# Antibody variants against a stress-response A/B barrel protein

The target is a stress-response A/B barrel domain-containing protein from the Terrabacteria group, possibly one domain of a longer chain. Its site is a surface formed mostly of helix and loop, and the binder is an antibody Fv.

Target sequence: MIVHIVLFKWTEEATPEAIAGALEGLGQLKAKIPGIIDLSCGTNFSERSQGFQHGLVVKFTDKTALEAYTPHPDHQAVVQNLIKPILAEILAVDYEV

Starting Fv: VH: QVQLVQSGAEVKKPGASVKVSCKASGYSSTKLEINWMRQAPGQGLEWMGWISHIFGMITYADKFQGRVTFTLDTSISTAYMELSRLRSDDTAVYYCARGEPGGYNPFDYWGQGTLVTVSS VL: DVVMTQSPLSLPVTLGQPASISCRSSQSLLFNGGIDLLHWYLQKPGQSPQLLIYLASRRASGVPDRFSGSGSGTDFTLKISRVEAEDVGVYYCMQSVQGPYTFGQGTKLEIK

Co-folded model of the target and the binder:
Amino acid sequence: MIVHIVLFKWTEEATPEAIAGALEGLGQLKAKIPGIIDLSCGTNFSERSQGFQHGLVVKFTDKTALEAYTPHPDHQAVVQNLIKPILAEILAVDYEV
Amino acid sequence: QVQLVQSGAEVKKPGASVKVSCKASGYSSTKLEINWMRQAPGQGLEWMGWISHIFGMITYADKFQGRVTFTLDTSISTAYMELSRLRSDDTAVYYCARGEPGGYNPFDYWGQGTLVTVSS
Amino acid sequence: DVVMTQSPLSLPVTLGQPASISCRSSQSLLFNGGIDLLHWYLQKPGQSPQLLIYLASRRASGVPDRFSGSGSGTDFTLKISRVEAEDVGVYYCMQSVQGPYTFGQGTKLEIK
Repeated sequence: MIVHIVLFKWTEEATPEAIAGALEGLGQLKAKIPGIIDLSCGTNFSERSQGFQHGLVVKFTDKTALEAYTPHPDHQAVVQNLIKPILAEILAVDYEV
Repeated sequence: QVQLVQSGAEVKKPGASVKVSCKASGYSSTKLEINWMRQAPGQGLEWMGWISHIFGMITYADKFQGRVTFTLDTSISTAYMELSRLRSDDTAVYYCARGEPGGYNPFDYWGQGTLVTVSS
Repeated sequence: DVVMTQSPLSLPVTLGQPASISCRSSQSLLFNGGIDLLHWYLQKPGQSPQLLIYLASRRASGVPDRFSGSGSGTDFTLKISRVEAEDVGVYYCMQSVQGPYTFGQGTKLEIK
């Protein structure tokens, strides 16, 4: 099982509506992309956030599922149309369990 | 000082391939995101596609799908664009540009351009 | 594809006079929460394009305040309050709301 963790820092120009749209788009990917065991995203309420405002956790069946996810048209649409326009910084962590 | 430096001008025959390099400096290779544009003589700008280390993604504009390949070598902070099966109407100046700030793709820094001439 | 239409395509201007360039898109460039993904570039003779205005109205670093952008949705305007000799070149609008990203045809600004 692969765990894919992503932290987001949004630009100052990002509005609450734009952020909510990006998170909703990410949330819908579980139903659209095969090989996702679980997917969650939410507000970072940690005092140790270093300015990262939201997080995403995606659990994949295996490394092949992660490799298929990255180029998947639905994932690319979310990244290009909903995330990239408002993204200031991203940090990704991938590990196997 | 963000800077994008492209490889030199090339002359090619129809049916050949060309590979244009774009070396980035003045920012982290982990943030390497390069858009490719071209401009035929006396014409406007045309987006060819995008490669991003940040997202692990490549997108080609439909017009170039199947003929263009983007690659990155993050160890030397260099992006490459290879265009195959060249035609005379591929004669253009090819530009690389950075997709900063904030991922909006406003292309805040551009390479100097690479003239590719395709002639029989 | 989003079609970007500029007018005029040729803009002769007297030094010190104002200039105005229109950009229209075939569909809204308004992104969630009031952000317009519309950008303006200047290509001076023999040079690469340079960013002037991003997000319809924000000046890029080092761009003089005589340049301003306005508009929302499908209609956008670039204004130069007093044209200077270094403003000569071709101006392009570009949308980044939807791939493929597309440019207007360009507006050539010349000094009369």

Numbering is sequential along each chain, not by an antibody scheme. Binder residues are marked heavy or light, and all others belong to the target. Structures and outcomes alike come from a model's prediction of the interface, with nothing measured at the bench.

At the start, target Lys84 forms a salt bridge with heavy Glu33 and lies against heavy Trp50 and heavy Phe55. Pro85 meets heavy Tyr104, light Phe31 and light Leu37. Heavy Met57 covers Gln76 and Val79, while light Arg58 pairs with Glu13.

## Heavy G102N and light L37I/L55G

Heavy G102N with light L37I/L55G scores level with the start, which remains the working design. Heavy Asn102 loses the glycine's backbone hydrogen bond to Leu87, and light Gly55 and light Arg58 both let go of Glu13. Light Ile37 still covers Pro85. A new hydrogen bond from heavy Thr59 to Gln76 may offset the losses.

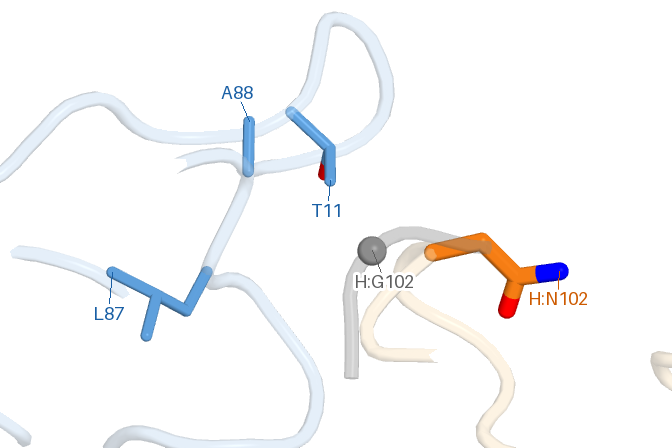
Heavy G102N near Thr11, Leu87 and Ala88, with the old side chain gray, the new one orange and target residues blue. Each close-up shows one of several predicted models, with close polar atoms joined by dashes; a bond that most other predictions lack is treated as absent in the text.

## Heavy I58P and light N32F/V97I

Heavy I58P with light N32F/V97I is predicted to improve binding and becomes the working design. In CDR-L1, light Asn32 only grazes the helix carrying Glu17, Ala18 and Gly21, whereas phenylalanine lies against it. Alanine and glycine leave a shallow surface suited to a flat ring.

The other substituted residues stay marginal. The light Gly99 backbone gains a hydrogen bond to Asn81, and light Arg58 loses Glu13. The ring is a plausible source of the gain, but this design does not isolate it.

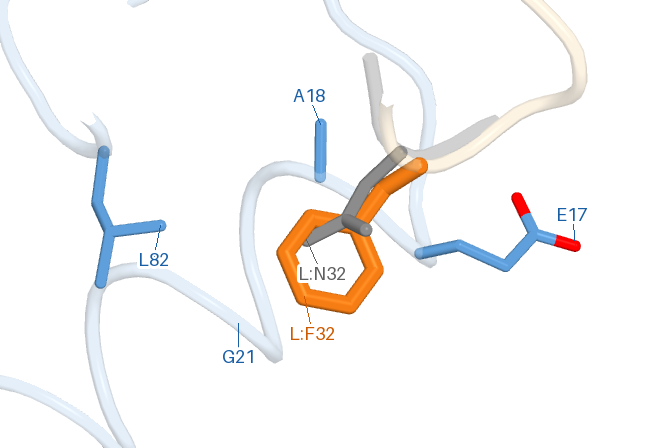
Light N32F beside Glu17, Ala18, Gly21 and Leu82.

## Heavy G102P/Y104R and light F32N

Heavy G102P/Y104R with light F32N scores far below the working design, and the Fv cannot be placed reliably. The substitutions remove one ring from Pro85 and Ile86 and another from the Ala18 helix. Proline also constrains a backbone that was hydrogen-bonded to Leu87. Any of these could contribute.

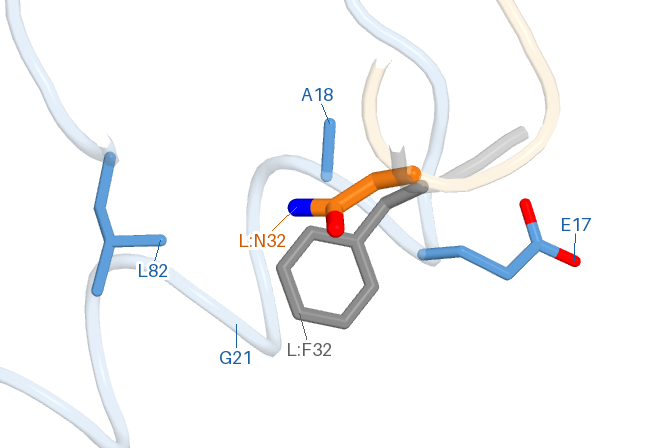
Light F32N with Glu17, Ala18, Gly21 and Leu82.

## Light Q98Y

Light Q98Y is predicted to impair binding severely, leaving no dependable pose. Light Gln98 only brushes Asn81, so its contacts do not explain the result. Perhaps CDR-L3 cannot hold its shape with a bulky ring here.

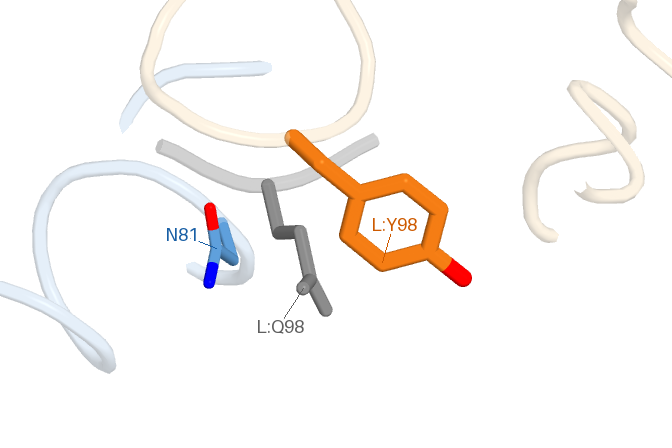
Light Q98Y next to Asn81.

## Light G99E

With light G99E, the design falls far below the working design. Light Gly99 offers its backbone to Asn81, and glutamate adds bulk and charge at that close approach. Crowding or a changed backbone could be responsible, though the modelled complex is too uncertain to say.

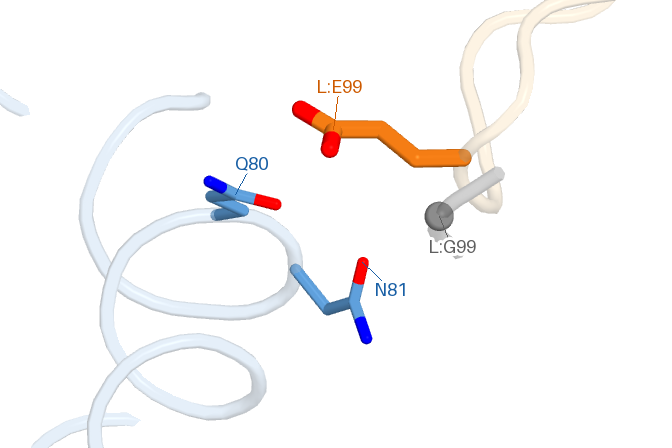
Light G99E near Gln80 and Asn81.

## Heavy P58L and light F32W/G33A

Heavy P58L with light F32W/G33A sharply impairs predicted binding, and no convincing arrangement emerges. Heavy Pro58 and light Gly33 hardly reach the target, while light Phe32 rests on the helix. Tryptophan may be too large there, or alanine may distort the loop, but the effects cannot be separated.

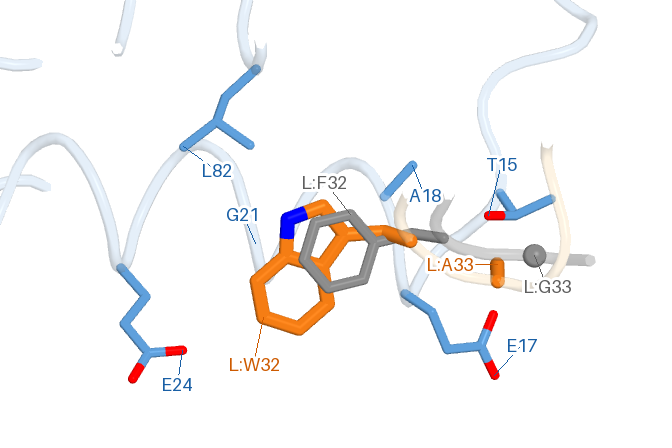
Light F32W/G33A among Thr15, Glu17, Ala18, Gly21, Glu24 and Leu82.

## Light Y101Q

Light Y101Q scores far below the working design, with the Fv's position unresolved. Light Tyr101 both leans on Gln80 and hydrogen-bonds to it. Glutamine can also make hydrogen bonds, so the ring's surface or reach probably matters.

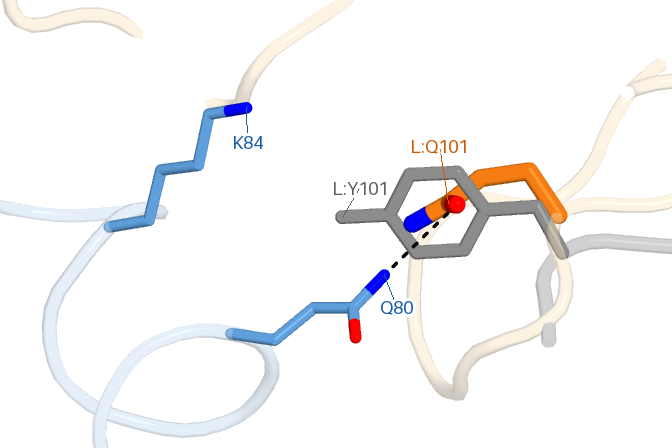
Light Y101Q beside Gln80 and Lys84.

## Light F32G

A large drop in predicted binding follows light F32G, and the docking becomes unreliable. Glycine removes the ring from Glu17, Ala18 and Gly21, which supports a role for that packing. The start does dock with asparagine here, so added loop flexibility may also count.

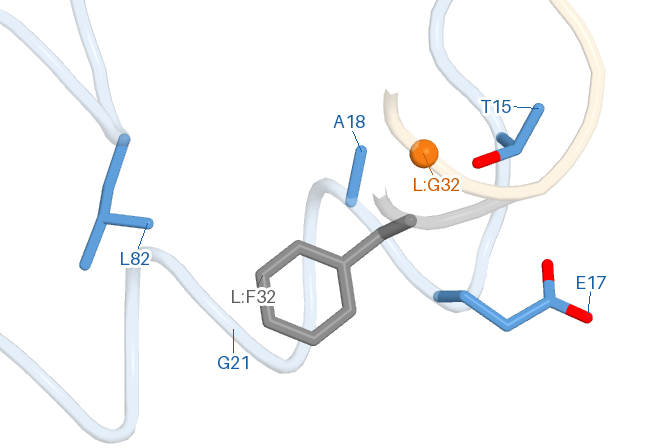
Light F32G with Thr15, Glu17, Ala18, Gly21 and Leu82.

## Light Y101G

Light Y101G is predicted to impair binding greatly, again without a trustworthy complex. Glycine can supply neither of tyrosine's side-chain contacts with Gln80. Together with the glutamine result, this suggests that the aromatic side chain helps seat the Fv.

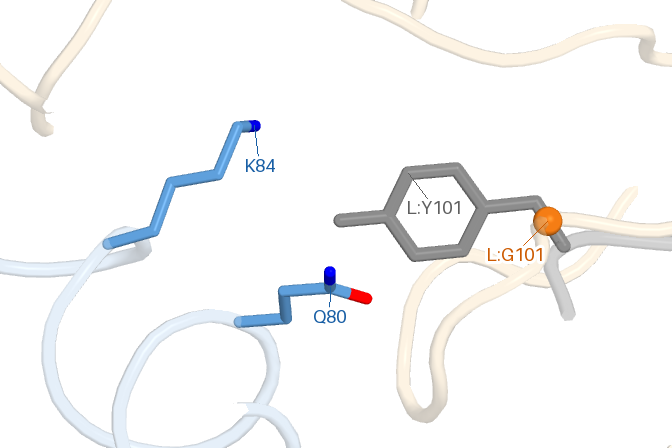
Light Y101G near Gln80 and Lys84.

## Light Q98T/G99Y/Y101T

Light Q98T/G99Y/Y101T scores far below the working design and has no settled placement. It alters the CDR-L3 stretch facing Gln80 and Asn81, at positions already sensitive individually. A tyrosine at light position 99 apparently cannot stand in for light Tyr101.

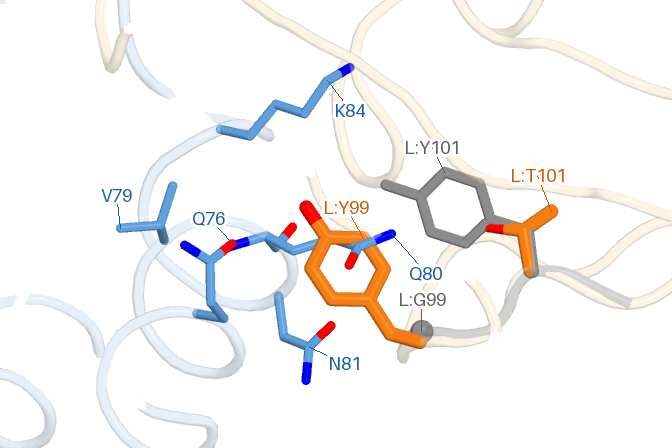
Light G99Y/Y101T laid onto the earlier design's pose, near Gln76, Val79, Gln80, Asn81 and Lys84.

## Heavy M57V/G103R and light G33T

Predicted binding is much poorer with heavy M57V/G103R and light G33T, and the geometry is uncertain. Heavy Met57 spans Thr70, Gln76 and Val79, which the shorter valine may not manage. Arginine could bring positive charge near Lys84, and threonine restricts a glycine position in CDR-L1. No single cause is established.

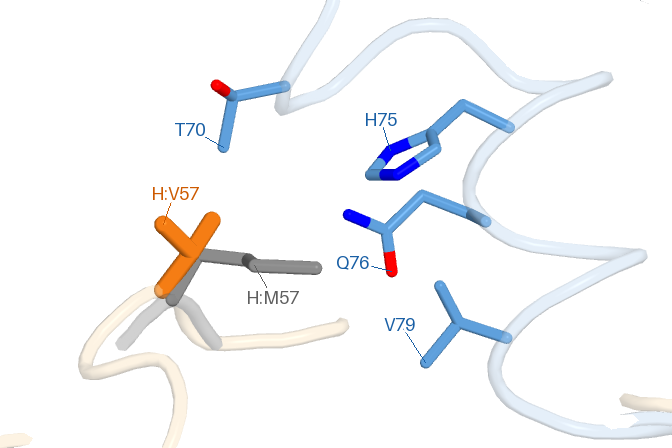
Heavy M57V overlaid on the earlier design's pose, with Thr70, His75, Gln76 and Val79.

## Heavy M57Q/P106W and light F31S

Heavy M57Q/P106W with light F31S lands far below the working design, with no credible docking. Serine removes the ring that covers Ala18 and Pro85, and glutamine puts a polar group near Val79. Heavy Pro106 has no consistent target contact, so tryptophan there might act through the shape of CDR-H3.

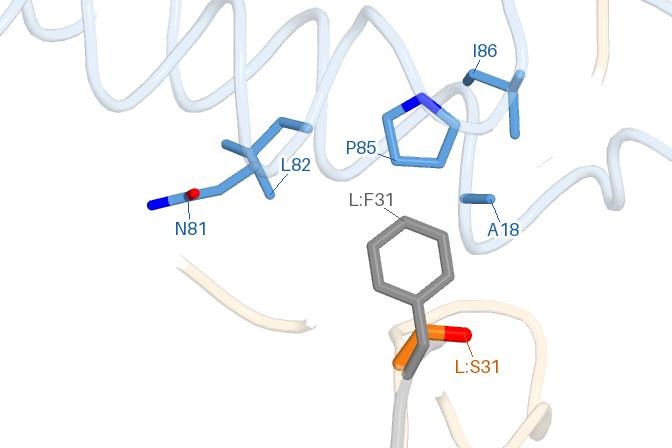
Light F31S placed on the earlier design's pose, among Ala18, Asn81, Leu82, Pro85 and Ile86.

## Light F32Y

Light F32Y leaves predicted binding essentially unchanged, and the working design keeps phenylalanine. Tyrosine covers the same Glu17, Ala18 and Gly21. The ring seems to be the useful part, with the hydroxyl merely tolerated.

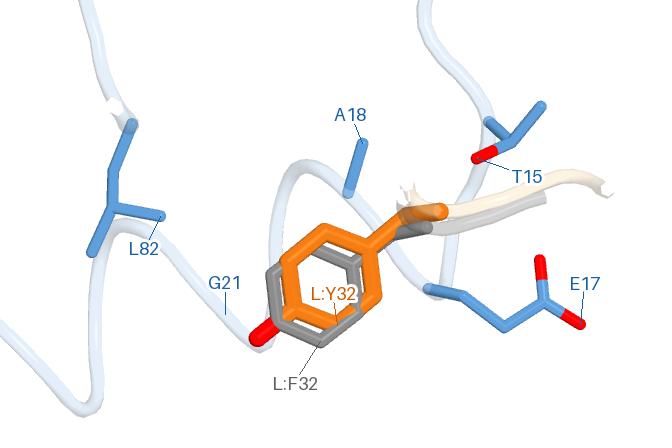
Light F32Y beside Thr15, Glu17, Ala18, Gly21 and Leu82.

## Heavy G99D

Heavy G99D scores above the working design and is carried forward. Glycine at this CDR-H3 position makes no lasting contact, whereas aspartate forms a salt bridge with Lys84. The lysine loses its contacts with heavy Glu33 and heavy Phe55, and the backbone bond from heavy Gly102 to Leu87 also goes. Meanwhile light Phe31 regains Leu82, and light Arg58 regains Glu13. The gain may reflect a better-placed charge together with these adjustments.

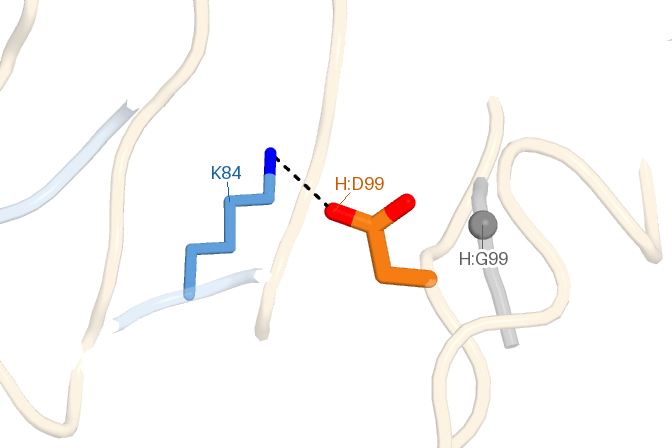
Heavy G99D next to Lys84.

## Heavy M57L/P58Q/G103Y

Heavy M57L/P58Q/G103Y is predicted to improve binding and becomes the working design. Heavy Leu57 keeps Gln76 and Val79 but gives up Thr70. Heavy Gln58 makes a backbone hydrogen bond to Gln76, which proline only skimmed. Heavy Tyr103, like the glycine before it, scarcely reaches Thr11.

Elsewhere, heavy Glu33 recovers its salt bridge, heavy Tyr104 settles against Lys84, and light Phe31 adds Ile86. The credit belongs to the substitutions as a set.

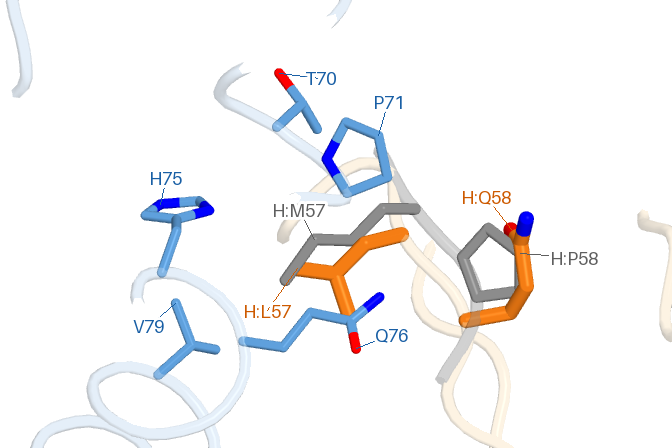
Heavy M57L/P58Q with Thr70, Pro71, His75, Gln76 and Val79.

## The final design and what the target favors

The best design carries heavy M57L/I58Q/G99D/G103Y and light N32F/V97I. It scores far above the start, with moderate confidence in its predicted interface.

Final Fv: VH: QVQLVQSGAEVKKPGASVKVSCKASGYSSTKLEINWMRQAPGQGLEWMGWISHIFGLQTYADKFQGRVTFTLDTSISTAYMELSRLRSDDTAVYYCARDEPGYYNPFDYWGQGTLVTVSS VL: DVVMTQSPLSLPVTLGQPASISCRSSQSLLFFGGIDLLHWYLQKPGQSPQLLIYLASRRASGVPDRFSGSGSGTDFTLKISRVEAEDVGVYYCMQSIQGPYTFGQGTKLEIK

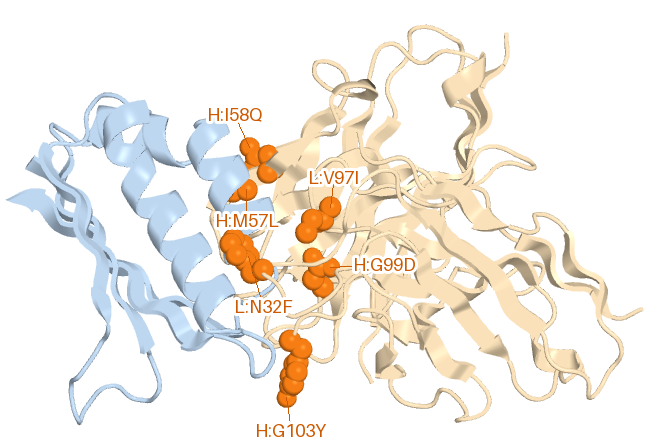
The final complex, with the target pale blue, the binder pale orange and side chains that differ from the start as orange spheres.

The predictions favor surrounding Lys84 with carboxylates, from heavy Glu33 and heavy Asp99, and with rings, from heavy Trp50 and heavy Tyr104. Hydrophobic side chains at heavy positions 54, 55 and 57 suit the patch of Val79, Ile83, Leu87 and Ile90. In the light chain, the predictions favor phenylalanine or tyrosine at position 32 against the Ala18 helix, light Phe31 over Pro85, and light Tyr101 against Gln80.

The modelled Glu13 salt bridge and Leu87 backbone bond appear more negotiable. The predictions argue against stripping the rings from light positions 32 and 101, putting tyrosine at light position 98, or replacing light Gly99 with glutamate where the backbone meets Asn81.